# Mutating a nanobody against nucleoside 2-deoxyribosyltransferase

The starting design is a nanobody that sits against helices and neighbouring loops of a bacterial nucleoside 2-deoxyribosyltransferase. Every complex described here is modelled, and every binding outcome is predicted from those models rather than measured.

Target: MAKIYVASSWRNSYQQDVVSFLRNEGHEVYDFTHPNGDMSYGFSWSSIDPNWKNWSTQQYKEALNHPIAQKGFDLDFNAMKWADVCVMVLPCGRSANTEAGWMKGAGKRVMVYSPKKEEPELMYKIYDFISDSMFRINDEINRV

Starting nanobody: EVQLVESGGGLVQAGGSLRLSCVASGITLENHYMAWYRQPPGNERDWVATIFRSLIEYADSVKGRFTVSRDNAKNTLYLQMNSLEPEDTATYYCWDRRNKIWGQGTLVTVSS

Structure prediction before any mutation:
Amino acid sequence: MAKIYVASSWRNSYQQDVVSFLRNEGHEVYDFTHPNGDMSYGFSWSSIDPNWKNWSTQQYKEALNHPIAQKGFDLDFNAMKWADVCVMVLPCGRSANTEAGWMKGAGKRVMVYSPKKEEPELMYKIYDFISDSMFRINDEINRV
Amino acid sequence: EVQLVESGGGLVQAGGSLRLSCVASGITLENHYMAWYRQPPGNERDWVATIFRSLIEYADSVKGRFTVSRDNAKNTLYLQMNSLEPEDTATYYCWDRRNKIWGQGTLVTVSS
């Protein structure tokens, strides 16, 4: 039994199955697509400004402090602090990599699930375990 | 009464292909942790593959040659075996972790 933060992309086709699997194994799991079970939640920059794609750096910086952005950030960041383990599900983007990196730096365990061949990333050497099998990742989670 | 019934075994020449089926009754297999095992003559059961939804792992000895799949509408787990070798000769079993049940097995014989 572990408290797990699953880091991935909204477009990742394995992420929902990874969440379901880890819950079925008896872990507590944060799913960023349904924070605290809220099926209606979904962060979008367009909820702040429909013209977000044209933002300057200054507008982007200011938008990070908007109440909608603050709510989305707090949901994920509180879960990152709450969890003991991060499972990063590839492929993913900048957000998941930032989350996993922060969690490793905070002294937490980070597992990388790479179900398909990916271009190697040298900096993943900092992480605790990399596998193409969630079953082996679950074994590694339970080893400690 | 939960049952798993394997079928599709038989005699095949080396290099050939065979597809095994595991039909479940008394349960719906959707979201089940399932596995294929095999027992060569005179030996212990060896793990072959595991599946949970889209999450799949294969034993090194079968990677690239065997493929597991599931058809939820037919409540059936499949094992597609390609490039068969004599060392693949065994009785093949499906296993359901949730109910801790085995099928009766189906014999695969690969001739050289």

Numbering runs sequentially along each chain and follows no antibody scheme. The binder's CDR2 loop makes most of the contacts, covering a hydrophobic patch around target F21 and F135. Around it, binder R53, E57 and R97 form salt bridges with target D17, R136 and E25, respectively. Each trial is compared with the reference, the best design so far.

## Trial 1: R98Q

Problem: Binder R98, in CDR3, only grazes target N24. Does R98Q send predicted binding up, down, or leave it flat?

Solution: Far down. The variant cannot be placed reliably on the target, and the mutation is dropped. So faint a contact does not explain the loss.

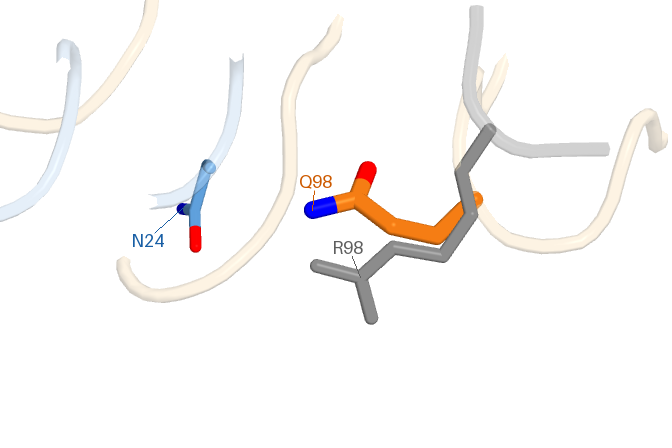
R98Q beside target N24, with the old side chain gray, the new one orange and target residues blue. Each close-up shows one of several predicted models, with close polar atoms joined by dashes; the text follows the consensus of the predictions, so the two can differ.

## Trial 2: L55K

Problem: Binder L55, in CDR2, nestles among target D17, V18, F21, Y113, M134 and F135. Suppose L55K is present. Is the nanobody predicted to be a poorer binder?

Solution: Yes, a far poorer one, with no dependable pose, so the reference stands. Burying lysine's charge in this largely nonpolar pocket is probably costly.

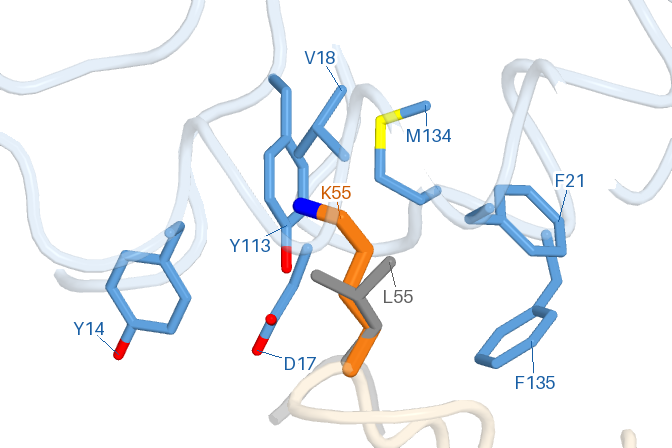
L55K, laid onto the reference pose, among target Y14, D17, V18, F21, Y113, M134 and F135.

## Trial 3: R53S and R97Y

Problem: Binder R53 (CDR2) pairs with target D17, and binder R97 (CDR3) with target E25. Are R53S and R97Y together a help, a hindrance, or neither?

Solution: A predicted hindrance, and neither is kept. Serine still touches target D17, but tyrosine finds no steady partner. Losing both salt bridges is the likely cause, though their shares cannot be separated.

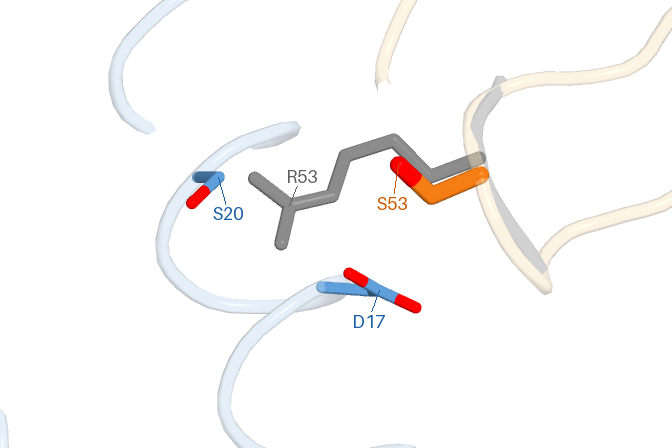
R53S beside target D17 and S20.

## Trial 4: L55Y and E57N

Problem: Binder L55 fills the pocket, while E57, also in CDR2, hydrogen-bonds to target S133, rests on F135 and pairs with R136. Does L55Y with E57N improve predicted binding?

Solution: No, it makes it much worse and leaves the pose uncertain, so both are discarded. Tyrosine may overfill the pocket, but either mutation could be responsible.

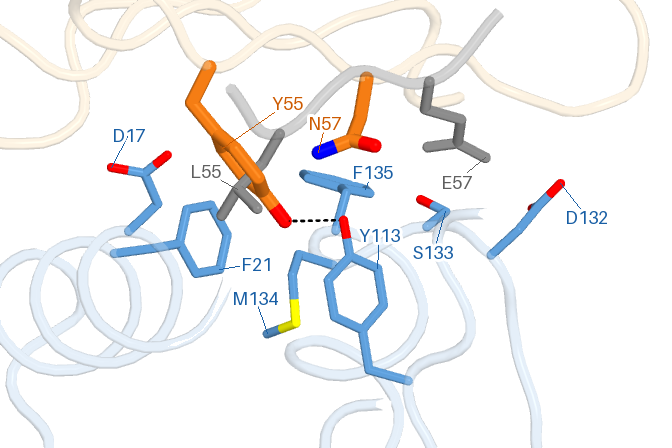
L55Y and E57N among target D17, F21, Y113, D132, S133, M134 and F135.

## Trial 5: S54F

Problem: Binder S54, in CDR2, lies against target Y14 and makes both side-chain and backbone hydrogen bonds with target D17. With S54F, is predicted binding up, down, or flat?

Solution: Sharply down, with no convincing placement, so serine stays. Phenylalanine has no hydroxyl to offer the aspartate, and its ring may crowd the helix.

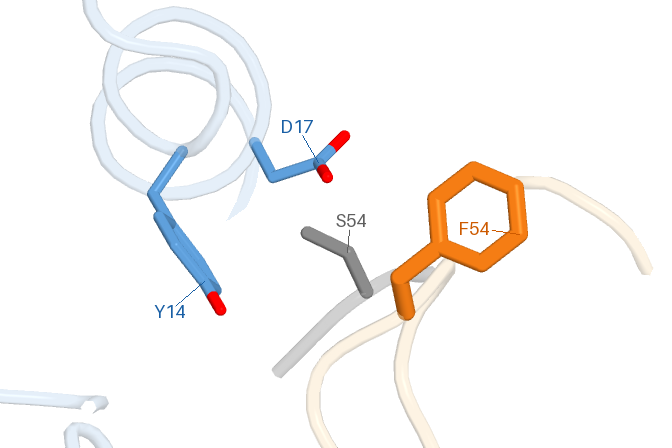
S54F beside target Y14 and D17.

## Trial 6: S54V

Problem: Suppose S54V replaces that same hydrogen-bonding serine with a compact, nonpolar side chain. Should we expect a poorer binder?

Solution: Yes, a much poorer one is predicted, again without a reliable pose, and the reference holds. Since a modest side chain also fails, the hydroxyl or serine's very small size probably matters.

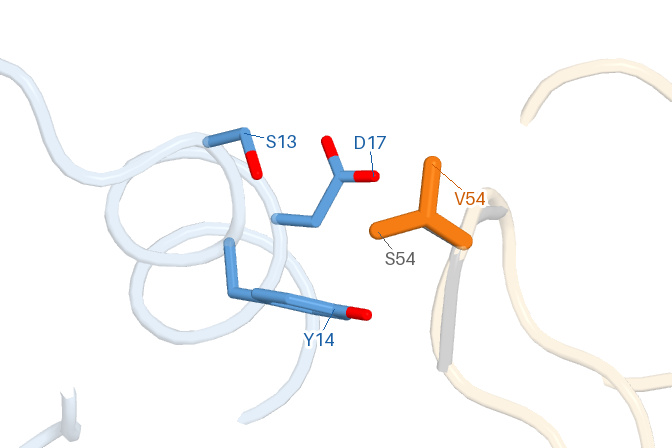
S54V beside target S13, Y14 and D17.

## Trial 7: F52Y

Problem: Binder F52, in CDR2, leans on target S20, F21, N24 and F135. What is your verdict on F52Y: a help, a hindrance, or neither?

Solution: A help to predicted binding, and it enters the reference. The ring still meets target S20, F21 and F135, and now there is a hydrogen bond to S20. Tyrosine seems to suit this border between nonpolar and polar surface.

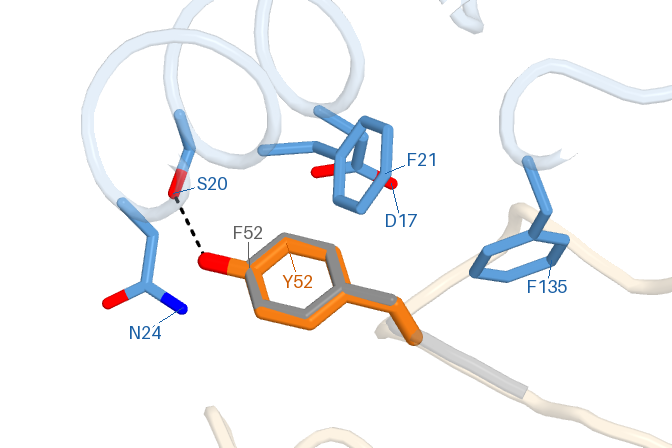
F52Y among target D17, S20, F21, N24 and F135.

## Trial 8: Y33Q and I56V

Problem: Binder Y33 (CDR1) contacts target F21 and F135, while binder I56 (CDR2) just brushes target D132 and F135. Does Y33Q with I56V improve predicted binding?

Solution: Yes, and both are carried forward. Glutamine touches target F135 but no longer F21, and valine stays peripheral. Removing the ring may ease crowding, though neither mutation can claim the gain alone.

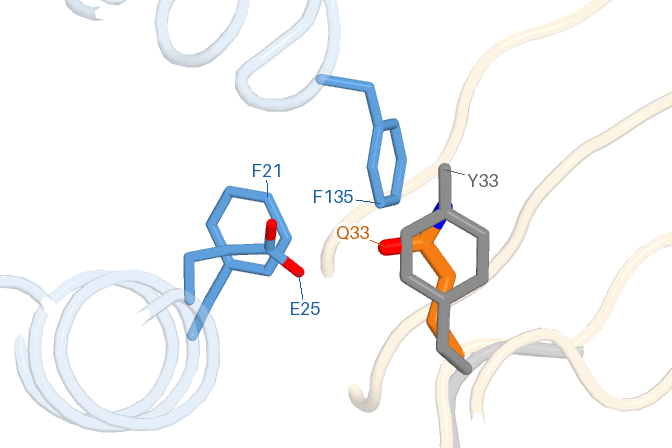
Y33Q near target F21, E25 and F135.

## Trial 9: R53Y and L55I

Problem: In this reference, binder R53 pairs with target D17 and hydrogen-bonds to S20, while binder L55 occupies the pocket. Up, down, or flat: where do R53Y and L55I take predicted binding?

Solution: Far down, with no trustworthy pose, so neither is retained. The lost charge could be to blame, as could a poor fit of isoleucine's branched shape.

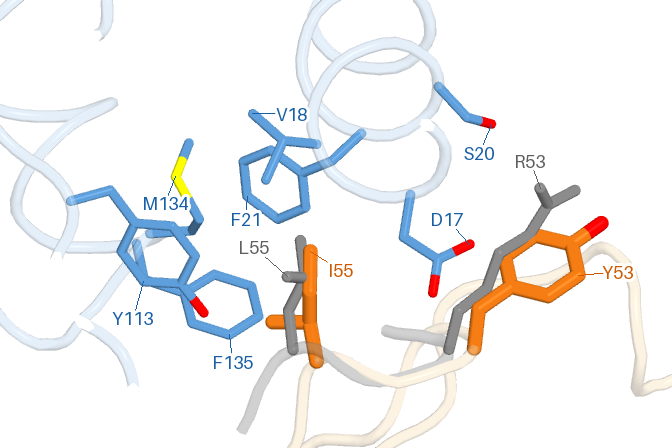
L55I and R53Y among target D17, V18, S20, F21, Y113, M134 and F135.

## Trial 10: S54K and L55E

Problem: Binder S54 holds target D17, and binder L55 sits among target V18, F21 and M134. Suppose S54K and L55E are present. Is a poorer binder predicted?

Solution: Yes, a far poorer one, whose position on the target is unresolved. The reference is unchanged. Plausibly, lysine cannot mimic serine's close hydrogen bonding, and glutamate resists burial beside an aspartate.

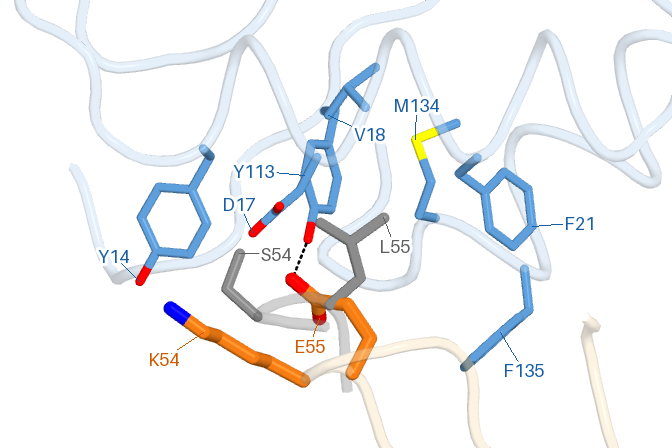
L55E and S54K among target Y14, D17, V18, F21, Y113, M134 and F135.

## Trial 11: Y52F and R53H

Problem: Binder Y52 now hydrogen-bonds to target S20 and N24, and binder R53 engages target D17 and S20. Is Y52F with R53H a help, a hindrance, or neither?

Solution: A hindrance to predicted binding, so both are set aside. Phenylalanine keeps the packing without the hydrogen bonds, and histidine hydrogen-bonds to target D17 without a salt bridge. A new hydrogen bond from binder R98 to target N24 does not compensate. Trial 7 suggests that the missing hydroxyl accounts for at least part of the loss.

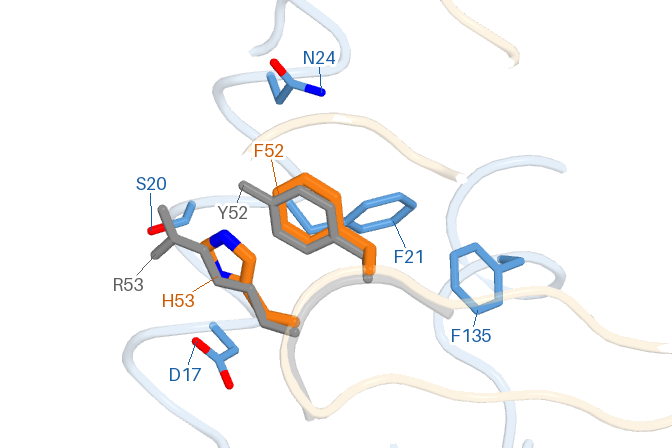
Y52F and R53H among target D17, S20, F21, N24 and F135.

## Trial 12: E57Q

Problem: Binder E57 contacts target S133 and F135 and forms a salt bridge with R136. Does E57Q improve predicted binding?

Solution: No, it is roughly neutral, and glutamate stays. Glutamine preserves the packing and the hydrogen bond to target S133, which suggests that glutamate's salt bridge adds little.

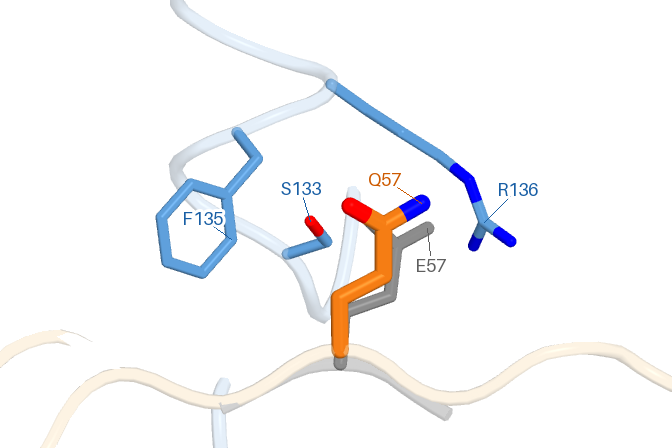
E57Q beside target S133, F135 and R136.

## Trial 13: I51Q

Problem: Binder I51, in CDR2, scarcely reaches target F135. With I51Q, is predicted binding up, down, or flat?

Solution: Flat, and the reference remains. Glutamine's contact is equally faint, so the target probably senses little of the change.

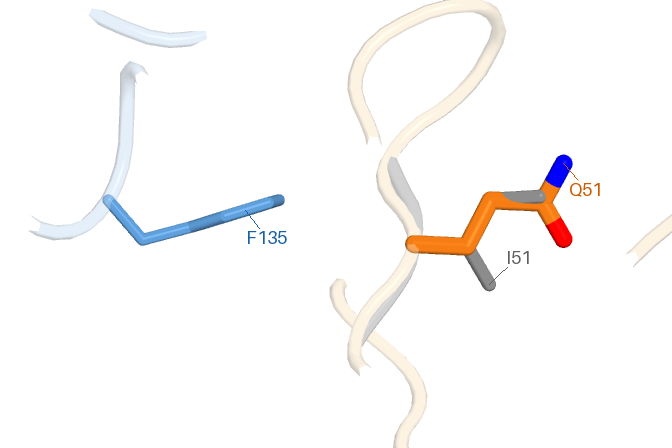
I51Q near target F135.

## Trial 14: V56T

Problem: Binder V56 skims target D132 and F135. Suppose V56T is present. Is the nanobody expected to bind more poorly?

Solution: No, it is predicted to be about as good as before, and valine is kept. Threonine makes the same glancing contacts, and its similar shape likely suffices here.

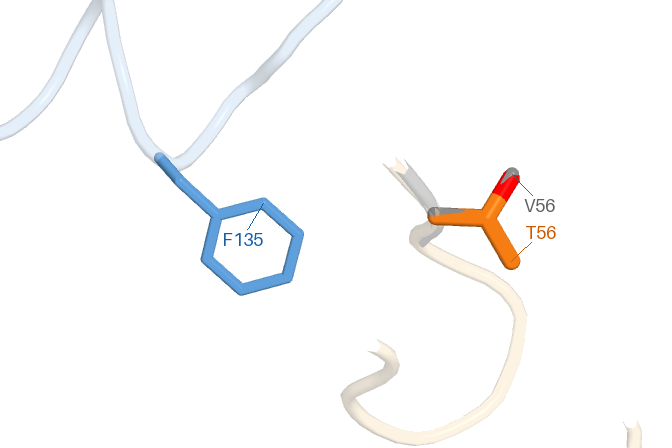
V56T near target F135.

## Trial 15: Q33F

Problem: Binder Q33 rests against target F135. What is your verdict on Q33F: a help, a hindrance, or neither?

Solution: A large predicted hindrance, so glutamine stays. Phenylalanine reaches target F21 as well as F135, as the original tyrosine does, so lost contact is not the explanation. An aromatic ring here may disturb how CDR2 sits on the same patch.

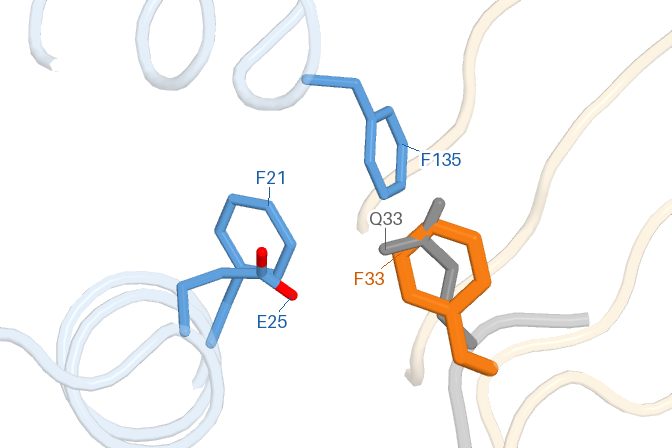
Q33F near target F21, E25 and F135.

## Trial 16: E57D

Problem: Binder E57 lies across target S133, F135 and R136. Does E57D, which shortens the side chain but keeps its charge, improve predicted binding?

Solution: Yes, and it joins the reference. Aspartate retains the packing, hydrogen bond and salt bridge, and binder Y58 gains a backbone hydrogen bond to target R136. The shorter side chain may draw the backbone closer, outweighing its new proximity to the like charge of target D132.

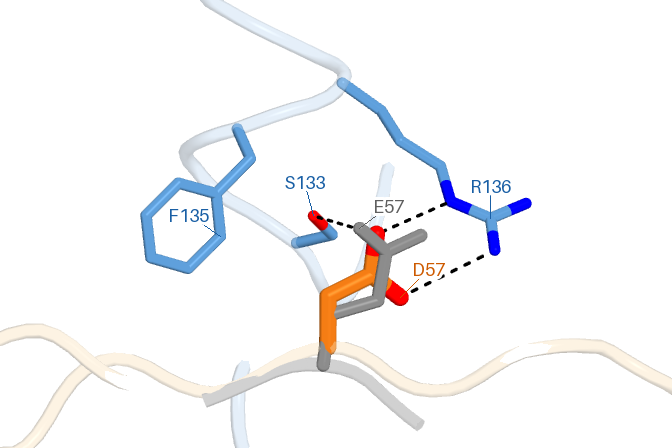
E57D beside target S133, F135 and R136.

## The design with Y33Q, F52Y, I56V and E57D

The best design overall: EVQLVESGGGLVQAGGSLRLSCVASGITLENHQMAWYRQPPGNERDWVATIYRSLVDYADSVKGRFTVSRDNAKNTLYLQMNSLEPEDTATYYCWDRRNKIWGQGTLVTVSS

It is predicted to bind far better than the start, and its interface is modelled with confidence. That model also shows a salt bridge from binder framework residue K63 to target D132.

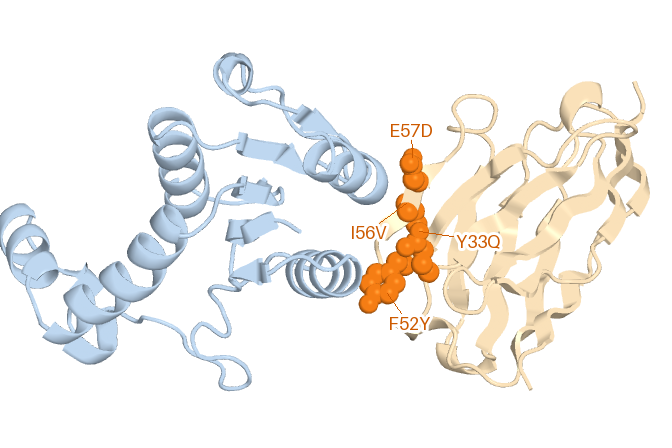
The final complex, with the target pale blue, the binder pale orange and side chains that differ from the start as orange spheres.

## What this target wants

The predictions favor a closely fitted CDR2. Leucine at binder position 55 fills the hydrophobic pocket, serine at 54 hydrogen-bonds to target D17, and tyrosine at 52 combines ring packing with hydrogen bonds to target S20 and N24. At binder position 57, they prefer a short aspartate facing target S133 and R136.

Around this core, they favor keeping binder R53 and R97 opposite the target's acidic residues, although these are changed only in paired mutations. They also favor binder R98, for unclear reasons, and glutamine over phenylalanine at position 33. Binder positions 51 and 56 tolerate the polar replacements tried. The changes to avoid, on these predictions, are charge at 55, larger nonpolar side chains at 54, and phenylalanine at 33.